A tryptophan on one of the target's helices is the landmark of this site, with a leucine and a glutamate nearby on another helix and several arginines around them. The target is 1-acyl-sn-glycerol-3-phosphate acyltransferase from Actinomycetes, and the binder is a 71-residue minibinder. All structures and binding outcomes here are computed predictions, and none has been measured.

Target sequence: MTYRVLKLILSLLAYAFLRPRVTGLNNIPRRGPVILASNHLSFVDSLLIPIVAPRHVTFLAKAEYFTGTGLKGRVSRWFFTTLGHIPVQRDDPRAGQRSLEDALEVLNNGGAFGIYPEGTRSRDGKLHKGHTGVAWLALAGHAPIVPVAIKGTDKVQPVGARLPRIHRVTVEFGKPIEPVRQITSGKPAQARRELTDQVMESIHAMSGQQRAS

Starting binder: SREAMIAAKQQEIANKQYEMAALTGEYNEIRARGDDSPRAKKRLKAILMKLDFFQGQVDELQQEIAALRAQ

Predicted structure:
Amino acid sequence: MTYRVLKLILSLLAYAFLRPRVTGLNNIPRRGPVILASNHLSFVDSLLIPIVAPRHVTFLAKAEYFTGTGLKGRVSRWFFTTLGHIPVQRDDPRAGQRSLEDALEVLNNGGAFGIYPEGTRSRDGKLHKGHTGVAWLALAGHAPIVPVAIKGTDKVQPVGARLPRIHRVTVEFGKPIEPVRQITSGKPAQARRELTDQVMESIHAMSGQQRAS
Amino acid sequence: SREAMIAAKQQEIANKQYEMAALTGEYNEIRARGDDSPRAKKRLKAILMKLDFFQGQVDELQQEIAALRAQ
């Protein structure tokens, strides 16, 4: 109940202030494991995707959002916990293993998991090389990958500001990419690289970003 | 800067190698106690798959560092 109320409130705010244009929702499987693999332009991307998707989508979020003190810390912890996001301590040397295990658990439970193959927010607006974690998860979790292209969230203004009038936020969901069980090169690492590059090409075709060299 | 980018990638490699060492330790522990159960075999296979994944990432990072040093 709390999640649905929060999602409704956030949806009203998002449509009032961001006016998102959303296409391709039918490409998201209604049930079963799925990975939503997106370009990343703004921290709001991890809020926007769950808001517009027709199912609950889990993202990783900074551990700081769950551990703050005082009233702000309690509100932040409640907010991200209610969204179902999973904390990640970026300075922990074992964070990569824990992130993979947490993501795989979401998929093994038939859930939808959101990931940014670039690994971090694009600071130059270009689409950077994807890391192969998305491919590993898809193969290990037996989950299709829905490529997602977001535009305009890098232009979202701070508190009290509106989105610039000439650019709206868009979210496009592409056709699912099934993980290839057969290894095309006979080498698992090469197969993961090939699948990842396929996902990034699908994102690129929708997002229109320049590729980082 | 180029040097900063190389240092960041070197730190990433170190972090992944730390994770691989932990997985290798678990692998050796399971093998040492002689656990031949289906559960143990499944865990050993999962560990080997994760080690392969991390090694692939380290290899890519090393190639990226080499490319940065060349130009």

The binder presents two helices. On helix 1, Y18 rests on target P93, E19 lies along target P93, R94, G96 and Q97, and L23 meets target Q97. On helix 2, K50 and F53 touch the tryptophan, W136, while F54 touches target L100. Binder K50, D52, E60 and E64 form salt bridges with target E101, R192, R193 and K129, respectively.

Every mutation is in the binder. Each mutant is made from, and compared with, the working design, meaning the best design up to that point.

## Mutant 1: K50L

The K50L mutant is predicted to engage the target far more strongly than the starting design does. K50, on helix 2, pairs with target E101 and leans on W136. Leucine gives up the salt bridge but stays in contact with both residues, while binder F54 loses its contact with target L100.

A likely explanation is that a compact hydrophobic side chain suits the space beside the indole ring better than a flexible, charged one, which is costly to shield from water. K50L goes into the working design.

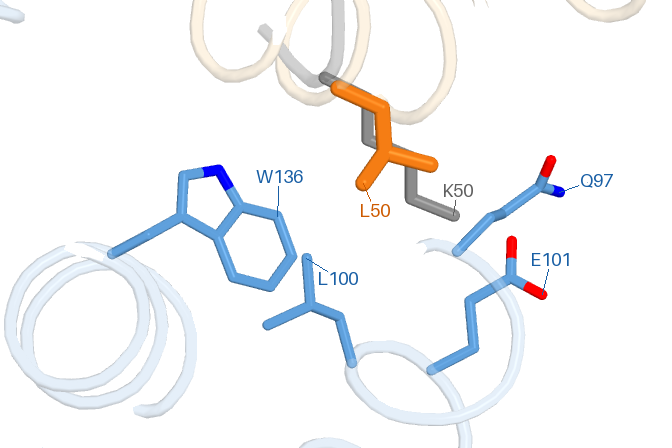
K50L, with the old side chain in gray, the new one in orange, and target Q97, L100, E101 and W136 in blue. These views use one predicted model apiece and draw its polar contacts as dashes; only those that persist from model to model count as bonds in the text.

## Mutant 2: F54M

Were the binder to take on F54M, the expected result would be a large loss of binding. In the working design, F54 on helix 2 lies against target Q97. With methionine there, no reliable bound arrangement emerges, so there are no new contacts to inspect. Methionine is also hydrophobic, which suggests that the ring's flat, rigid shape matters. F54 stays.

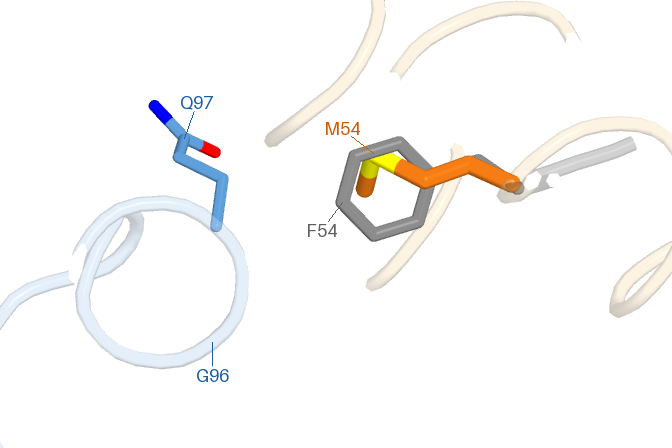
F54M beside target G96 and Q97.

## Mutant 3: R43E+E60P

The R43E+E60P mutant shows much poorer predicted binding. Both positions are on helix 2, where the working design has R43 paired with target E101 and E60 with target R193. The mutant cannot be placed on the target with confidence.

Glutamate at 43 would face a like charge, while proline at 60 removes a salt bridge and tends to disrupt a helix. Either could be enough, and this mutant cannot separate them. Neither is kept.

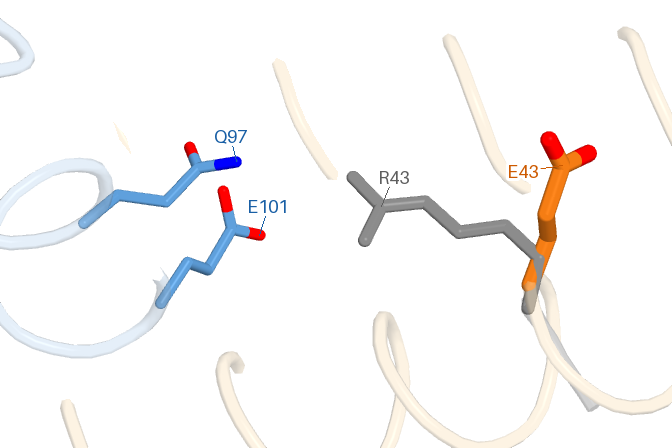
R43E laid onto the earlier design's pose, near target Q97 and E101.

## Mutant 4: L50Q

In the L50Q mutant, modelled recognition of the target is far poorer. L50 sits against target E101 and W136, whereas the glutamine version has no well-defined binding mode. Glutamine is roughly leucine's size but ends in a polar amide, so the result supports the idea that this spot favors a nonpolar group. The working design keeps L50.

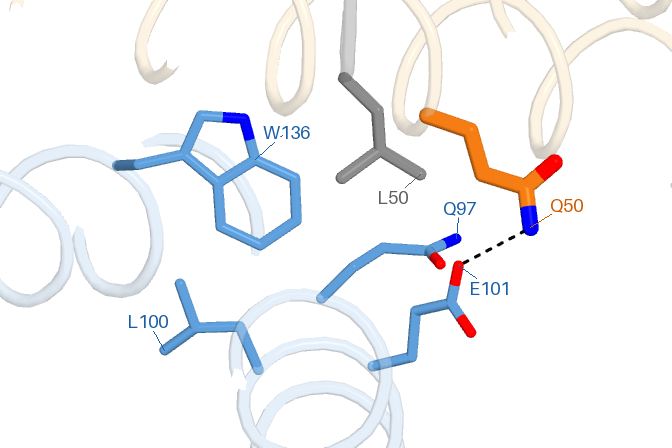
L50Q among target Q97, L100, E101 and W136.

## Mutant 5: L23I+D52G

It would seem that L23I+D52G leaves predicted affinity much lower. Before the change, L23 on helix 1 touches target Q97, and D52 on helix 2 holds target R192 through a salt bridge and a backbone hydrogen bond. Afterwards, the binder's position is uncertain.

Glycine removes the charge and makes a helix more flexible, while isoleucine branches closer to the backbone and may fit Q97 differently. The loss cannot be assigned to either alone, and both are dropped.

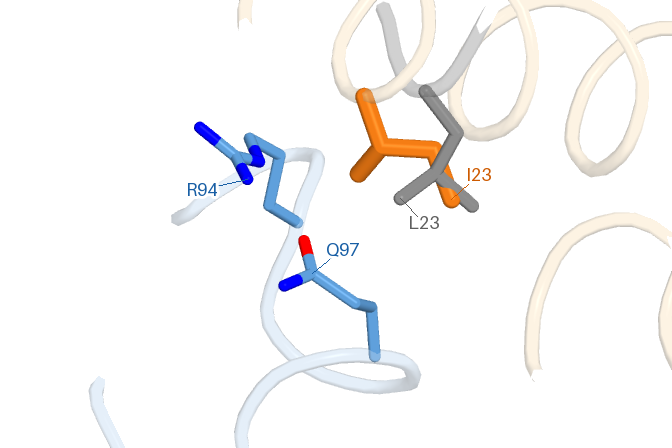
L23I with target R94 and Q97.

## Mutant 6: F53D+E60K

For F53D+E60K, the computed result is far weaker binding. F53, on helix 2, occupies a niche formed by target L100, T132, G133, W136 and R192, and binder E60 pairs with target R193. The mutant yields no trustworthy complex.

Aspartate would put a short, charged group in a partly enclosed space, and lysine would bring a positive charge up to an arginine. Both are plausible penalties, but the pair does not establish that position 53 must be aromatic. The working design is unchanged.

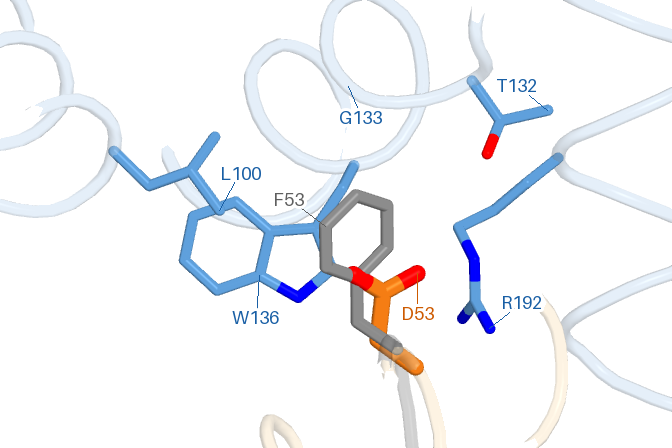
F53D superimposed on the earlier design's pose, with target L100, T132, G133, W136 and R192.

## Mutant 7: A22G+L50H

The A22G+L50H mutant is predicted to engage the target far less strongly than the working design does. A22 on helix 1 normally touches target R94, and L50 touches target E101 and W136. The mutant's placement is too doubtful to say what replaces these contacts.

Histidine is more polar than leucine, which fits the pattern of lysine and glutamine at 50. However, glycine at 22 removes a contacting methyl group and may loosen the helix, so it could contribute as well. Neither is carried forward.

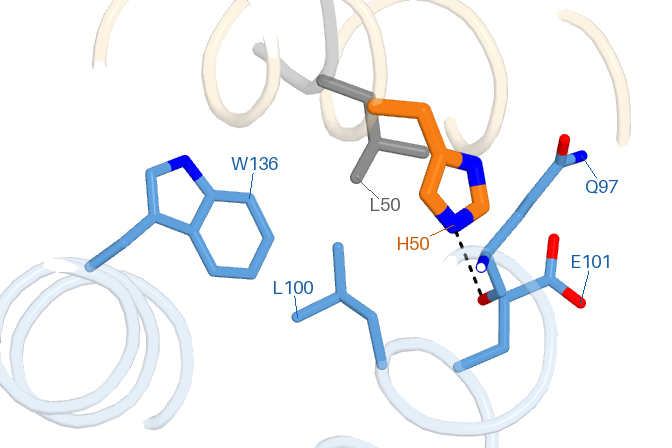
L50H next to target Q97, L100, E101 and W136.

## Mutant 8: R43H

With R43H, the binder would be expected to suffer a large loss of binding. The arginine that pairs with target E101 is gone, and no convincing bound structure remains. Histidine is shorter and mostly uncharged at neutral pH, so it probably cannot maintain that pairing. Unlike mutant 3, this one isolates position 43. R43 stays.

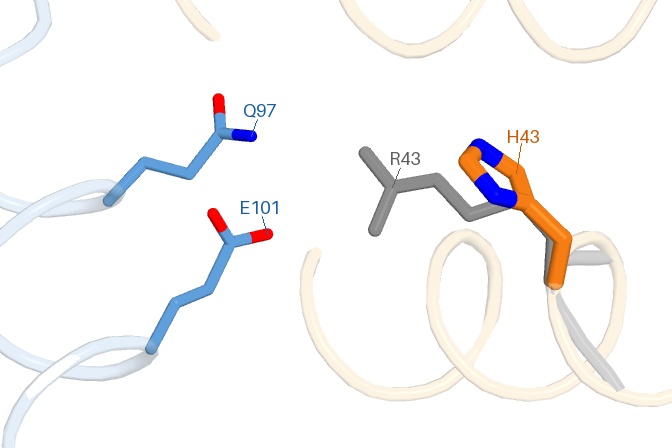
R43H placed on the earlier design's pose, beside target Q97 and E101.

## Mutant 9: R43Q

The R43Q mutant shows far poorer modelled binding. The salt bridge to target E101 is no longer possible, and the binder finds no clear position on the target. Glutamine is flexible and can donate hydrogen bonds to a carboxylate, but that apparently does not make up for arginine's charge and length. The mutation is not kept.

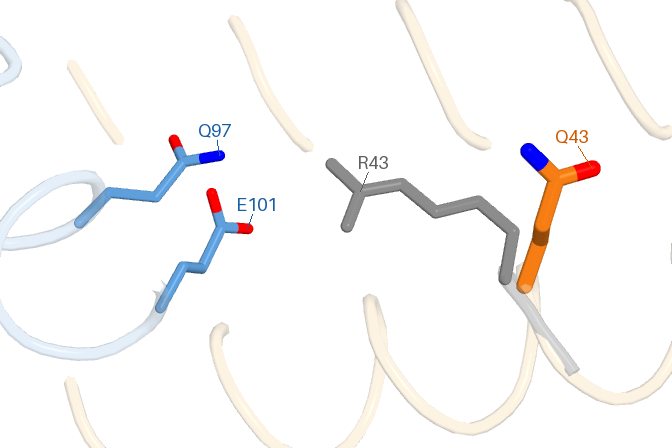
R43Q overlaid on the earlier design's pose, with target Q97 and E101.

## Mutant 10: R43S

In the R43S mutant, predicted recognition is much poorer. Serine is probably too short to reach target E101 as arginine does, and the complex is again uncertain. Histidine, glutamine and serine differ in size and shape yet all lose heavily, which points to a need for a long, positively charged side chain. The working design retains R43.

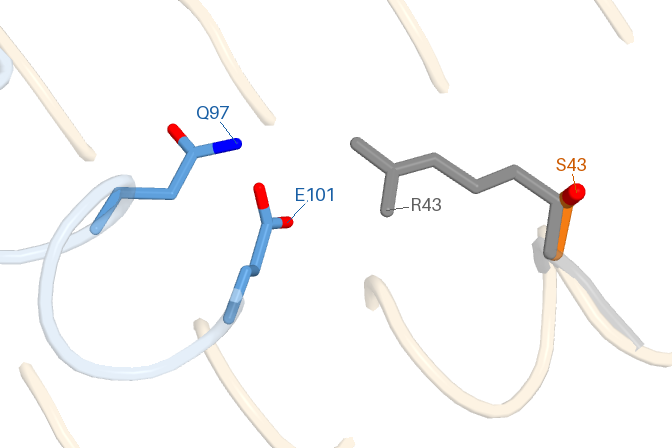
R43S in the earlier design's pose, alongside target Q97 and E101.

## Mutant 11: E19D

E19D appears to leave computed affinity far lower. E19, on helix 1, lies against target R94 and G96 and hydrogen-bonds to the backbone of Q97. Aspartate only grazes target P93, R94 and Q97, and binder D52 also loses its backbone hydrogen bond to target R192.

The charge is the same, but the side chain is a methylene shorter. It may therefore bring a carboxylate near the surface without the hydrogen bond or packing to pay for it. E19D is dropped.

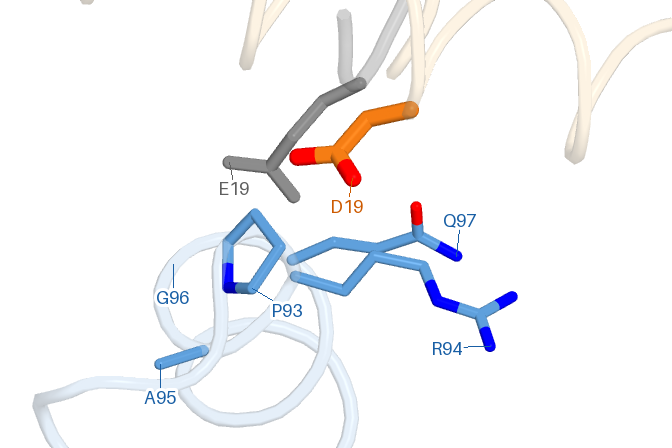
E19D facing target P93, R94, A95, G96 and Q97.

## Mutant 12: A22F+F54Y

The computed outcome for A22F+F54Y is much weaker binding. Phenylalanine at 22 touches target R94, as alanine does. Tyrosine at 54 keeps the contact with target Q97 and adds a hydrogen bond to its backbone.

These contacts do not explain the loss. Extra bulk at 22 or the cost of burying a hydroxyl at 54 might be responsible, but neither mutation is tested alone. An added hydrogen bond evidently does not guarantee a better design, and A22 and F54 remain.

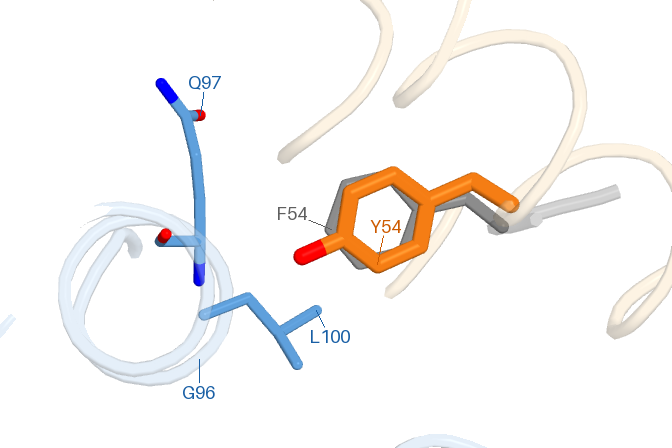
F54Y with target G96, Q97 and L100.

## Mutant 13: E19V+F53Q

The E19V+F53Q mutant is predicted to engage the target more strongly than the working design does. Valine at 19 gives up glutamate's contact with target G96 and its hydrogen bond to the Q97 backbone, but nestles against R94 and Q97. Glutamine at 53 loses phenylalanine's contacts with target L100 and G133, stays against W136, and hydrogen-bonds to T132 and R192.

Nearby residues gain contacts too. Binder M49 now rests on target W136 and makes a backbone hydrogen bond to it, and binder L50 reaches target L100.

Valine may supply the packing that aspartate lacks, with no charge to accommodate. Glutamine, neutral and longer than aspartate, may satisfy the polar groups around position 53. The gain belongs to the pair, and both enter the working design.

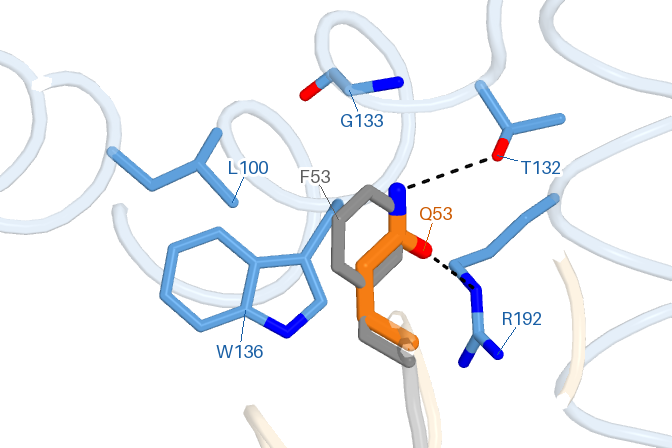
F53Q among target L100, T132, G133, W136 and R192.

## Mutant 14: V19Y

Were the binder to take on V19Y, the predicted result would be a large loss of binding. V19 fits against target R94 and Q97, but the tyrosine mutant has no dependable docking geometry. This position faces the stretch where a target loop runs into a helix, and there is probably too little room for a large ring. V19 stays.

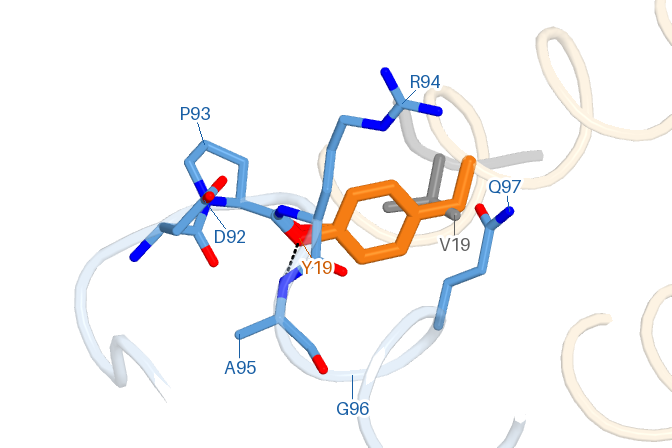
V19Y beside the target segment from D92 to Q97.

## Mutant 15: A46L

The A46L mutant shows better predicted binding. A46, on helix 2, makes no consistent contact with the target, whereas leucine reaches W136. Position 46 is one helical turn from binder L50, so the longer side chain plausibly extends the same hydrophobic patch around the indole. A46L is kept.

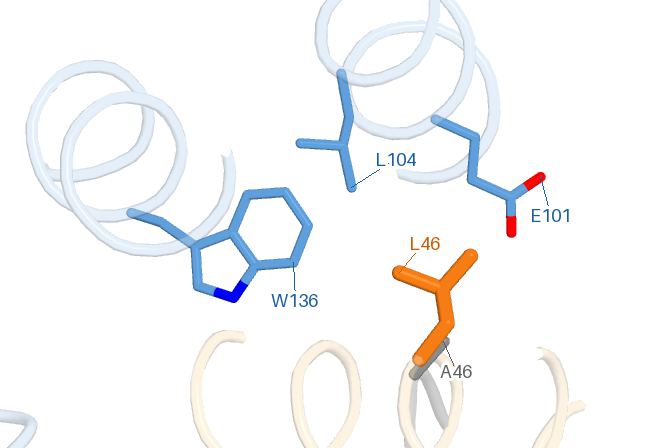
A46L with target E101, L104 and W136.

## The resulting design

The best design overall is the starting binder with E19V+A46L+K50L+F53Q. It is predicted to bind far better than the start, and its interface is modelled with confidence.

Final sequence: SREAMIAAKQQEIANKQYVMAALTGEYNEIRARGDDSPRAKKRLKLILMLLDQFQGQVDELQQEIAALRAQ

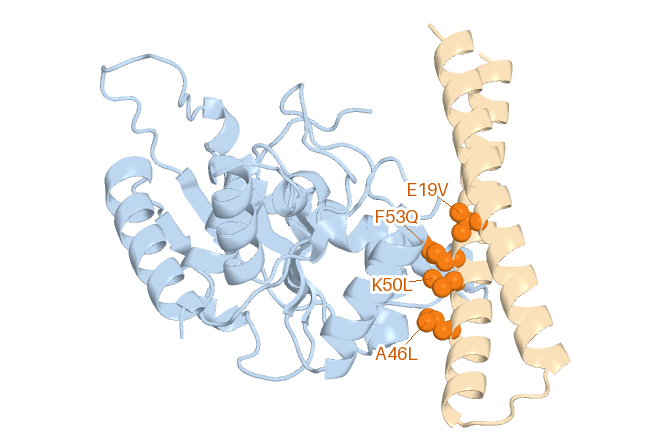
The whole final complex, with the target in pale blue, the binder in pale orange, and side chains that differ from the start as orange spheres.

## What this target wants

The predictions favor hydrophobic side chains around target W136, supplied by binder L46, M49 and L50. The evidence is strongest at 50, where leucine far outperforms both lysine and glutamine. At binder position 53, a neutral glutamine that hydrogen-bonds to target T132 and R192 is favored, at least together with V19.

Near target R94 and Q97, shape seems to matter most. The favored binder has a compact valine at 19 and keeps phenylalanine at 54, with Y18 and L23 providing neighboring contacts.

Among the charged residues, binder R43 opposite target E101 has the clearest support. Binder D52, E60 and E64 also keep their salt bridges to target R192, R193 and K129, although none of them is mutated alone.

The predictions argue against polar side chains at 50, shorter or uncharged replacements for R43, aspartate or tyrosine at 19, and methionine at 54. More tentatively, since the evidence comes from double mutants, they also disfavor glycine or proline within the binder's helices and charges that face a like charge on the target.